# Mutating a nanobody against GAR1

The target was H/ACA ribonucleoprotein complex subunit GAR1 from Methanohalophilus: MKRLGTVSSIDGQGKLVIRAAEGLTSGSLKDLPRIGSVVMDQKVKRIGKVSSVIGPVSSPYVVVKVAKSVSFSELKACVNQKLYVK

The starting nanobody, numbered sequentially like the target, was: QVQLQESGGGLVQAGGSLRLSCAASGNTFSSYDFGWYRQAPGKERELVASINTNGSTTYADSVKGRFTISRDNAKNTVYLQMNSLKPEDTAVYYCAAVKPGPLPNSVFLFSADAYWGQGTQVTVSS

Predicted complex (target, then binder):
């Protein structure tokens, strides 16, 4: 389980916006998370899937489409929390 | 909805140049971010260059200094100027469009929600 980054906000579509962890900030496009990667919290609960990656490449943000099983209260609790990819 | 059609591909000798065009139709062109991607046989599709609505750009390291992405809102067209071509640049080149993300002034790198063209073949002979 690899650290994806810290949730910075929830966008207007209810997706999580994640500031990528420094391990993902090599400046190479090949190191970026793949679209469709499963995203989990520290308890290995599925939160959603990567839906887009936005730049800059040296400091990327990851957008996560949240799984239907995640309630709005759980979604809000993710803000400022660390998330992970398989 | 936006529809995309790439053109300008072809066969070119190493060291040569090509300009790809991506014509967009349908919705308002100026409200989309655009990117050029490429896929060689047996390889995954990779980002080549992207440009946002404000004109900010990002390039893959392998093409920096050789390729230039641009957009012409009056013609609803995105361009990829490719100079100093190498055999390694041989691929199908795809244009993609996506609504801007939640961060101002960012450029998209990858998106599940992109609209894609059908692609144009670029072949660089040695």
């Amino acid at each position: 389980m690899k650290r994806l980054g810290t949730v910075s906000s929830i966008d207007g579509q209810g997706k999580l916006v994640i500031r990528a962890a420094e391990g993902l900030t090599s400046g190479s496009l090949k190191d970026l998370p793949r679209i469709g990667s499963v995203v989990m919290d520290q308890k290995v609960k599925r939160i959603g899937k990567v839906s887009s990656v936005i730049g800059p490449v040296s400091s990327p943000y990851v957008v996560v489409k949240v799984a239907k099983s995640v309630s709005f209260s759980e979604l809000k609790a993710c803000v400022n929390q660390k998330l992970y990819v398989k | 909805q936006v529809q995309l059609q790439e053109s300008g591909g072809g066969l070119v000798q190493a060291g040569g140049s090509l300009r790809l065009s991506c014509a967009a139709s349908g919705n308002t062109f100026s409200s989309y971010d655009f990117g050029w991607y490429r896929q060689a046989p047996g390889k995954e599709r990779e980002l080549v260059a992207s440009i946002n609505t404000n004109g900010s750009t990002t390039y893959a390291d392998s093409v920096k200094g050789r390729f230039t992405i641009s957009r012409d809102n009056a013609k609803n067209t995105v361009y990829l100027q490719m100079n100093s071509l190498k055999p390694e640049d041989t691929a199908v080149y795809y244009c993609a469009a996506v609504k801007p993300g939640p961060l101002p002034n960012s450029v998209f790198l990858f998106s599940a929600d992109a609209y894609w063209g059908q692609g144009t073949q670029v072949t660089v002979s040695s």

Every structure and every effect on binding described here came from computation, not experiment.

## G101E/S111D

In the starting binder, the first reference, G101E/S111D reduced predicted binding. Both positions lay in CDR3, where G101 had no lasting target contact and S111 only grazed target I35, S51 and S52. The candidate could not be placed reliably, so its contacts offered no explanation, and it was dropped.

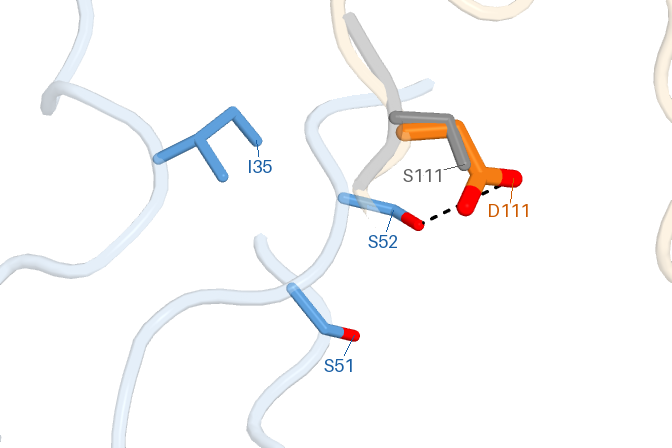
S111D near target I35, S51 and S52, with the old side chain gray, the new one orange and target residues blue. Only one of the repeated predictions is pictured each time, with dashes for its possible hydrogen bonds; the description keeps to bonds found in a majority of the models.

## F108W/A112N

Next came F108W/A112N, which was predicted to hurt binding. In the reference's CDR3, F108 brushed target V53 and I54, while A112 rested on target S51 and shared a backbone hydrogen bond with it. Either larger side chain might have crowded this stretch, but the candidate's position was too uncertain to tell.

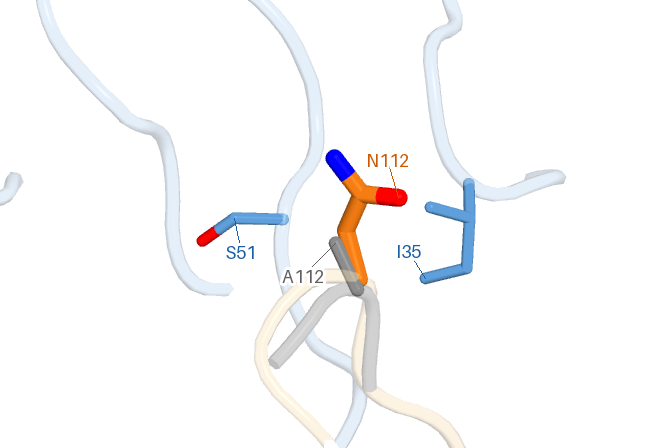
A112N beside target I35 and S51.

## L109Y/F110I

The modelled interaction of L109Y/F110I lost strength against the reference. Binder L109 had nestled among target L29, V53, I54, G55 and V57, and F110 against L32, I35 and V53. Both hydrogen-bonded to the V53 backbone. No dependable model emerged, though tyrosine may have been too bulky for the hydrophobic site around 109.

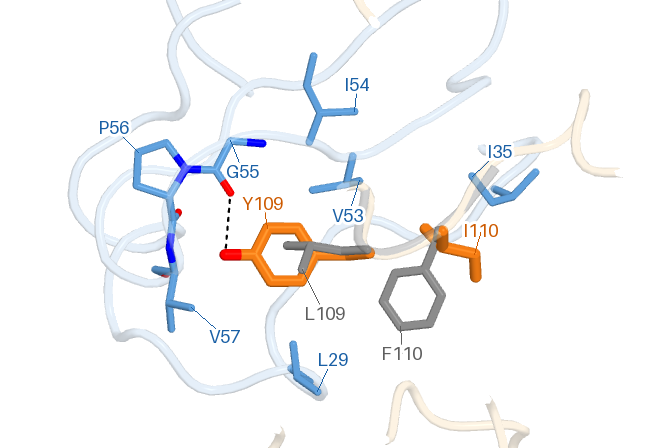
L109Y/F110I with target L29, I35 and V53 to V57.

## G101E/L103I/S111D

On prediction, G101E/L103I/S111D seemed to hurt binding. It repeated the earlier acidic pair and reshaped CDR3 residue L103, which had leaned on target I54 and Y61. The binder again found no convincing placement, so the isoleucine's own effect was unknown.

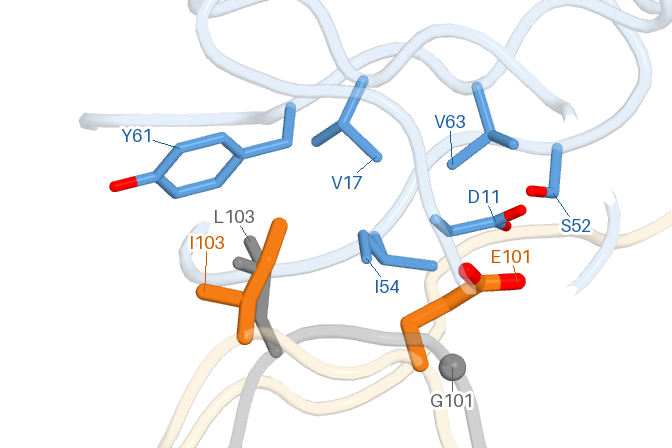
L103I and G101E with target D11, V17, S52, I54, Y61 and V63.

## P102A/L103G/L109F

In this binder, P102A/L103G/L109F lowered predicted binding. CDR3 residue P102 had covered target D11, V17, I54 and V63. Trimming it and L103 removed nonpolar surface and probably loosened the loop, while position 109 gained a ring. Any of these could explain why the model did not settle.

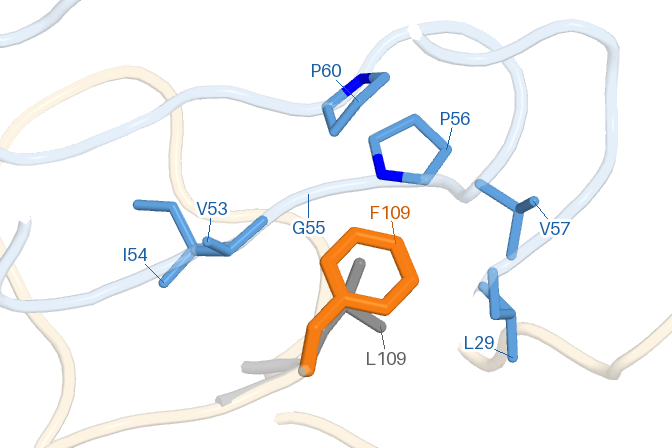
L109F among target L29, V53 to V57 and P60.

## L109N/F110Y

Turning to L109N/F110Y, the prediction was weaker binding. Both mutations put polar groups where the binder had met hydrophobic target residues such as L29, L32 and V53. Burying such groups without partners is usually costly, a plausible cause here, although no trustworthy complex was obtained.

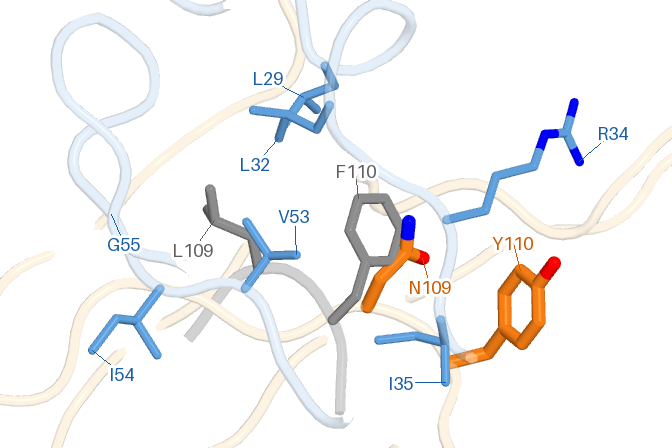
F110Y/L109N laid onto the earlier design's pose, near target L29, L32, I35 and V53.

## L103F/D113I

The L103F/D113I candidate fell behind the reference in computed binding. It enlarged the side chain facing target I54 and Y61 and removed the CDR3 aspartate that formed a salt bridge with target K15. Its placement was unreliable and neither mutation could be singled out, so the starting design remained the reference.

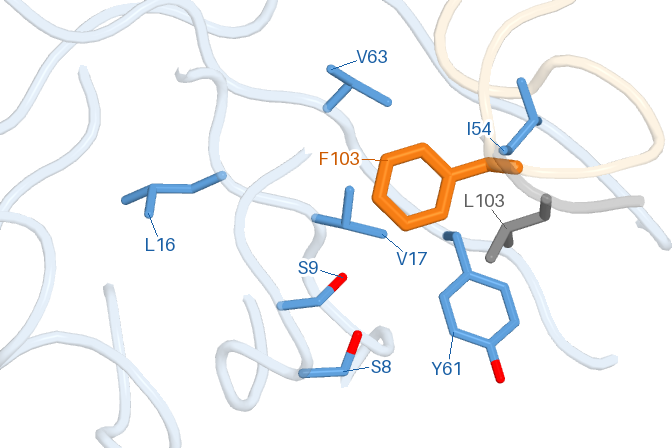
L103F laid onto the earlier design's pose, near target V17, I54, Y61 and V63.

## T58I/L109I/F110A

In the predictions, T58I/L109I/F110A seemed to help binding. In CDR2, T58 had only skimmed target V57, whereas I58 sat against it. Binder I109 kept L29, V53, I54 and G55, exchanging V57 for L32. A110 gave up side-chain contact with L32 and V53 but still touched I35, and both backbone bonds to V53 survived.

The isoleucines may have covered the hydrophobic patch well enough to make the ring at 110 unnecessary. All three mutations entered the new reference.

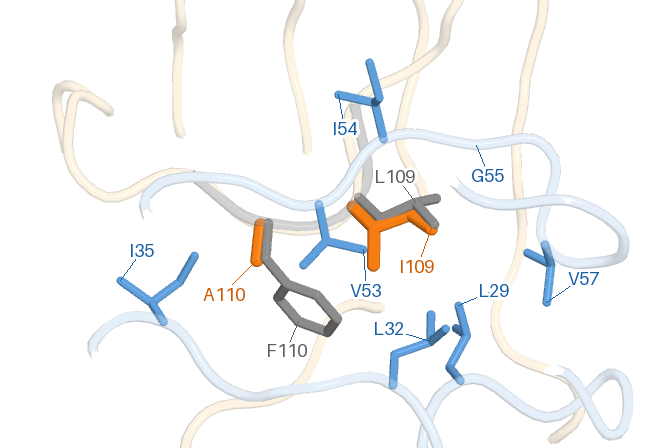
L109I/F110A with target L29, L32, I35, V53, I54, G55 and V57.

## S111D

In this binder, S111D boosted predicted binding and was carried forward. Where serine had made only glancing contacts, aspartate hydrogen-bonded to target S52. A carboxylate is a good acceptor for a serine hydroxyl, and the new bond apparently outweighed the accompanying loss of the salt bridge between binder D113 and target K15.

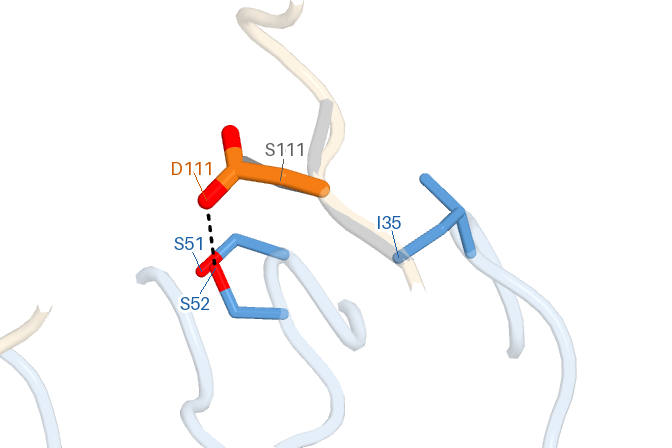
S111D alongside target I35, S51 and S52.

## G101E/F108I

Next was G101E/F108I, which was predicted to help binding and became the reference. Unlike glycine, E101 reached target D11, I54 and V63, while binder P102 withdrew from D11, V17 and V63. I108 stayed peripheral, brushing target S52, V53 and I54, and the salt bridge from binder D113 to K15 returned.

Glutamate's nonpolar stem and the restored bridge may have offset the repulsion from D11. G101E and S111D had fared poorly together in the starting design, so their value evidently depended on the surrounding sequence.

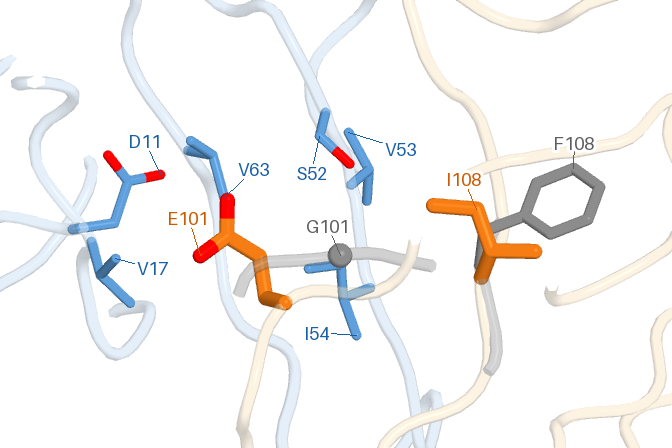
G101E/F108I with target D11, V17, S52, V53, I54 and V63.

## V98A/K99L

The modelled interaction of V98A/K99L gained strength over the reference, and both mutations were kept. These positions near the start of CDR3 made no persistent target contact before or after. Contacts therefore did not explain the gain, though an effect on the loop's shape was possible.

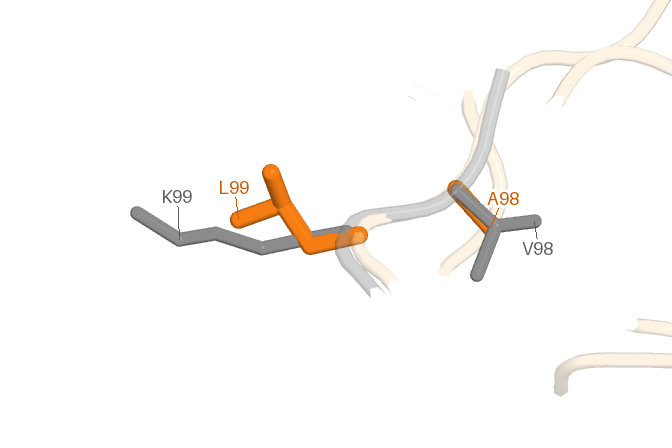
V98A/K99L, with no target residue close enough to draw.

## V107A/I109V/D113G

By computation, V107A/I109V/D113G seemed to hurt binding severely, and it was discarded. CDR3 residue V107 had shared a backbone hydrogen bond with target G55, I109 had filled the site by L29, L32 and V53, and D113 had paired with K15. Shrinking all three may have removed too much support, and no reliable arrangement was found.

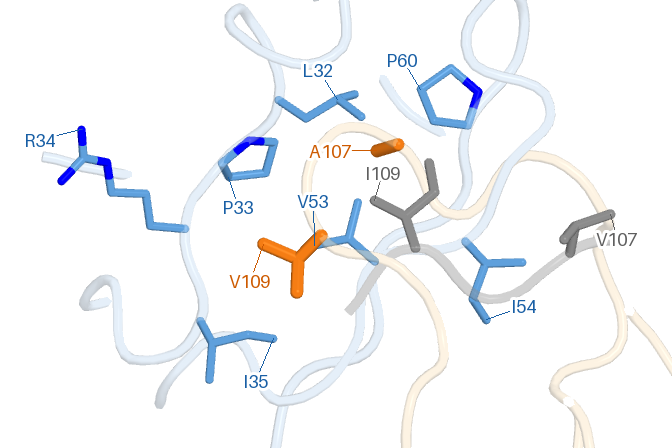
I109V and V107A laid onto the earlier design's pose, near target L32, I35, V53 and I54.

## L103I/N105D

In this binder, L103I/N105D left predicted binding about the same and was not adopted. L103 by then touched target V17 and Y61, and isoleucine kept only Y61. CDR3 residue N105 had grazed target G55 and P56, and aspartate grazed only P56. Binder I58 picked up target G55, so these small shifts may have balanced out.

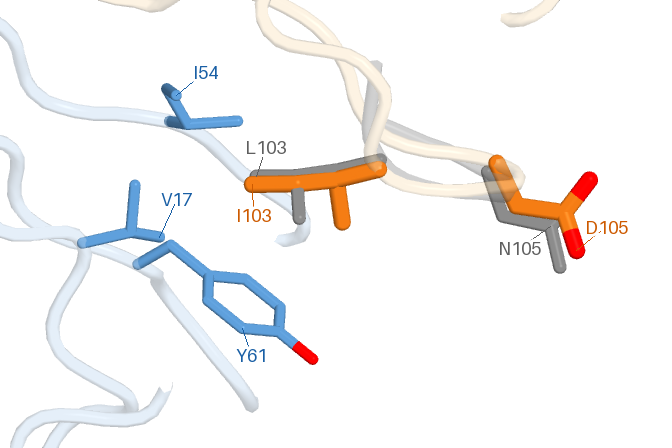
L103I/N105D with target V17, I54 and Y61.

## Y59A/D111H

Then came Y59A/D111H, which was predicted to hurt binding greatly and was set aside. In CDR2, alanine lost Y59's faint contact with target L29. H111 lay against target S52 without aspartate's hydrogen bond. The binder also lost the bond from its A110 backbone to S52, its salt bridge to K15 and E101's contact with D11.

A new bond from binder E101 to S52, and contacts from L103 and S106 to target I54, did not compensate. Disruption around S52 was a plausible cause, but Y59A could have contributed.

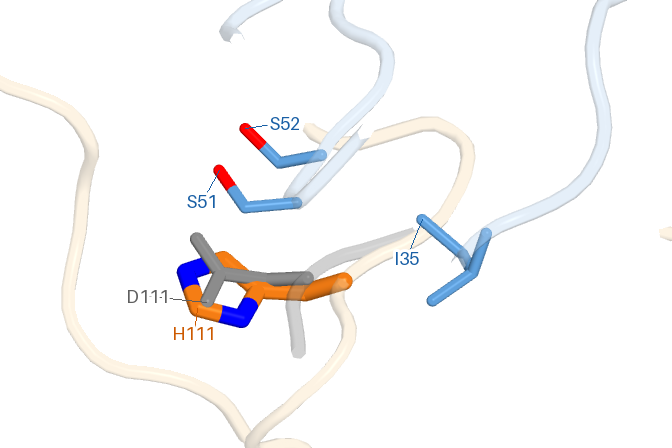
D111H next to target I35, S51 and S52.

## E101R/I108V/A112P

The computed interaction of E101R/I108V/A112P was far weaker than the reference's, with no credible placement. Arginine might have complemented target D11, but it was also longer and shared the charge of nearby K15. Valine shortened a peripheral side chain. Proline lacks a backbone NH and could have broken position 112's pairing with target S51. The causes could not be separated.

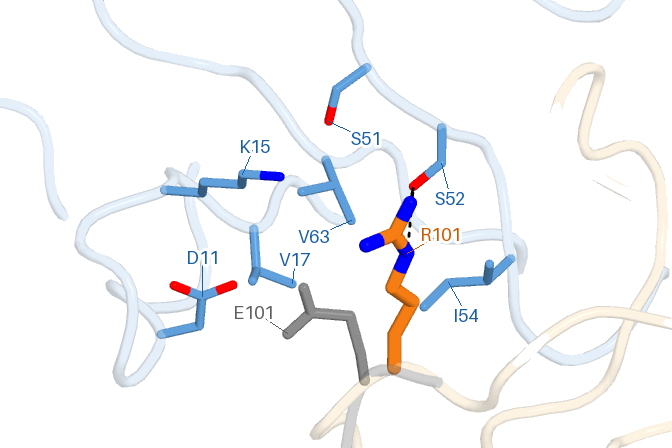
E101R with target D11, K15, V17, S51, S52, I54 and V63.

## A114Q

A114Q seemed neutral for predicted binding and was not kept. Neither alanine nor glutamine at this late CDR3 position held any contact with the target, so the added amide presumably had no partner there.

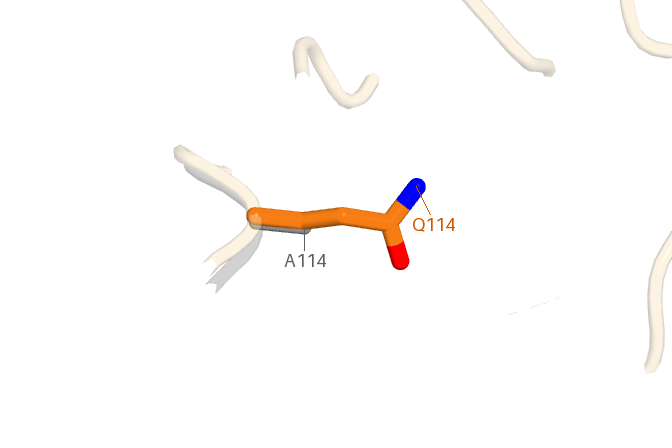
A114Q, with no target residue within drawing range.

## L103I

In this binder, L103I alone made little difference to predicted binding, and leucine stayed. Isoleucine again retained target Y61 and lost V17. The V17 contact thus appeared dispensable, and the similar result for L103I/N105D suggested that N105D had also mattered little.

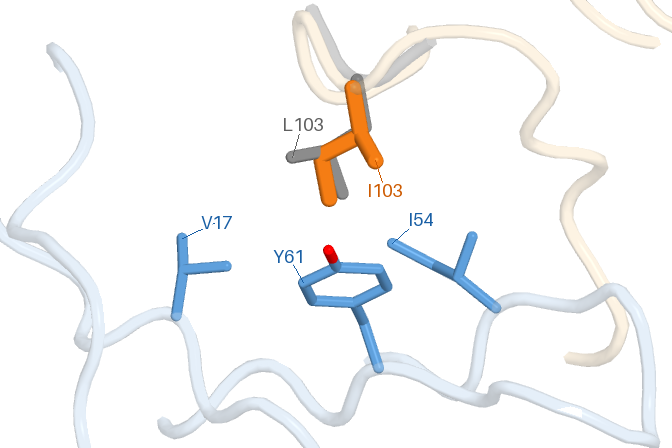
L103I facing target V17, I54 and Y61.

## I108Y

As for I108Y, it was predicted to hurt binding badly. Binder I108 had only brushed target S52, V53 and I54, yet with tyrosine the complex could no longer be modelled with confidence. Phenylalanine had been accommodated in earlier references, so the trouble may have been the hydroxyl, or a ring in the since-altered loop. Isoleucine was retained.

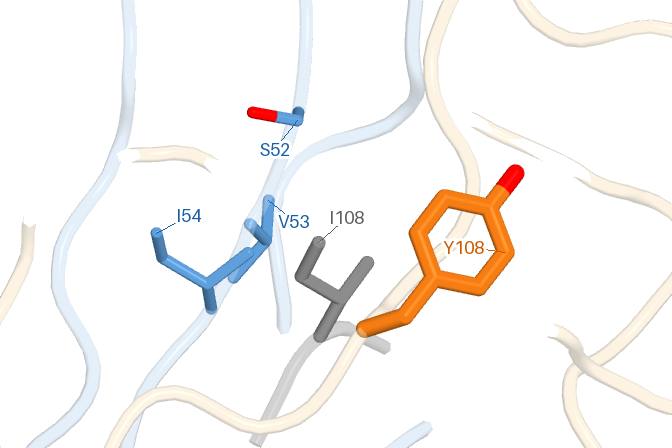
I108Y by target S52, V53 and I54.

## Y59D/L103M/V107W

The modelled interaction of Y59D/L103M/V107W lost much strength against the reference. Binder D59 no longer reached target L29, and M103 kept Y61 while trading V17 for I54. W107 preserved the backbone bond to target G55 and added contact with P56. Target V57 passed from binder I58 to I109.

These modest changes did not clearly explain so large a drop. Both candidates that replaced Y59 fared very poorly, hinting at a structural role, but neither isolated it.

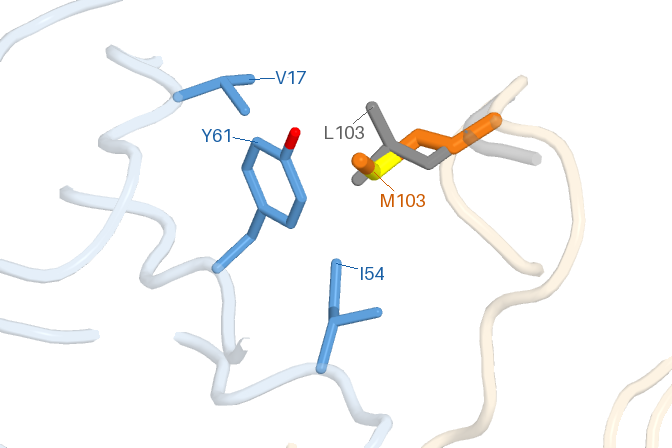
L103M with target V17, I54 and Y61.

## The resulting design

The best design overall was the reference established by V98A/K99L, carrying T58I/V98A/K99L/G101E/F108I/L109I/F110A/S111D. Its interface was modelled with confidence, and its predicted binding was far better than the starting nanobody's.

Its sequence was: QVQLQESGGGLVQAGGSLRLSCAASGNTFSSYDFGWYRQAPGKERELVASINTNGSTIYADSVKGRFTISRDNAKNTVYLQMNSLKPEDTAVYYCAAALPEPLPNSVIIADADAYWGQGTQVTVSS

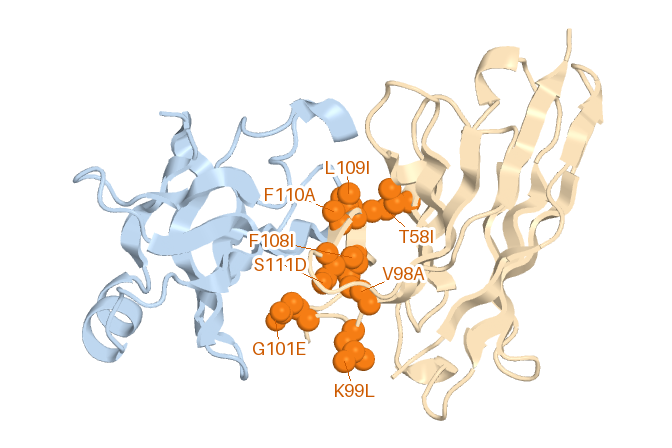
The whole final complex, with the target pale blue, the binder pale orange and side chains that differ from the start as orange spheres.

## What the predictions favored for GAR1

The predictions favored a CDR3 lying along the target strand from S51 to G55, with backbone hydrogen bonds from binder 107 to G55, 110 to V53 and 112 to S51. Valine served at 107, and alanine sufficed at 110 and 112.

Around that pairing, they favored aliphatic side chains on hydrophobic surfaces: binder I109 among target L29, L32, V53 and I54, I58 on V57, and leucine or isoleucine at 103 against Y61. Framework L47 covered target L29, though it was never varied.

The clearest polar preference was aspartate at binder 111, bonding to target S52. Binder D113 and the untested framework E44 paired with target K15 and R34. Binder E101 was accepted against I54 and V63 despite neighboring D11, and A98/L99 was favored without touching the target.

The clearest thing to avoid was tyrosine at binder 108. Aromatic, polar or smaller residues at 109, histidine at 111, asparagine or proline at 112, and replacement of Y59 or D113 also accompanied weaker predicted binding, but only in combinations, so each remained a tentative warning.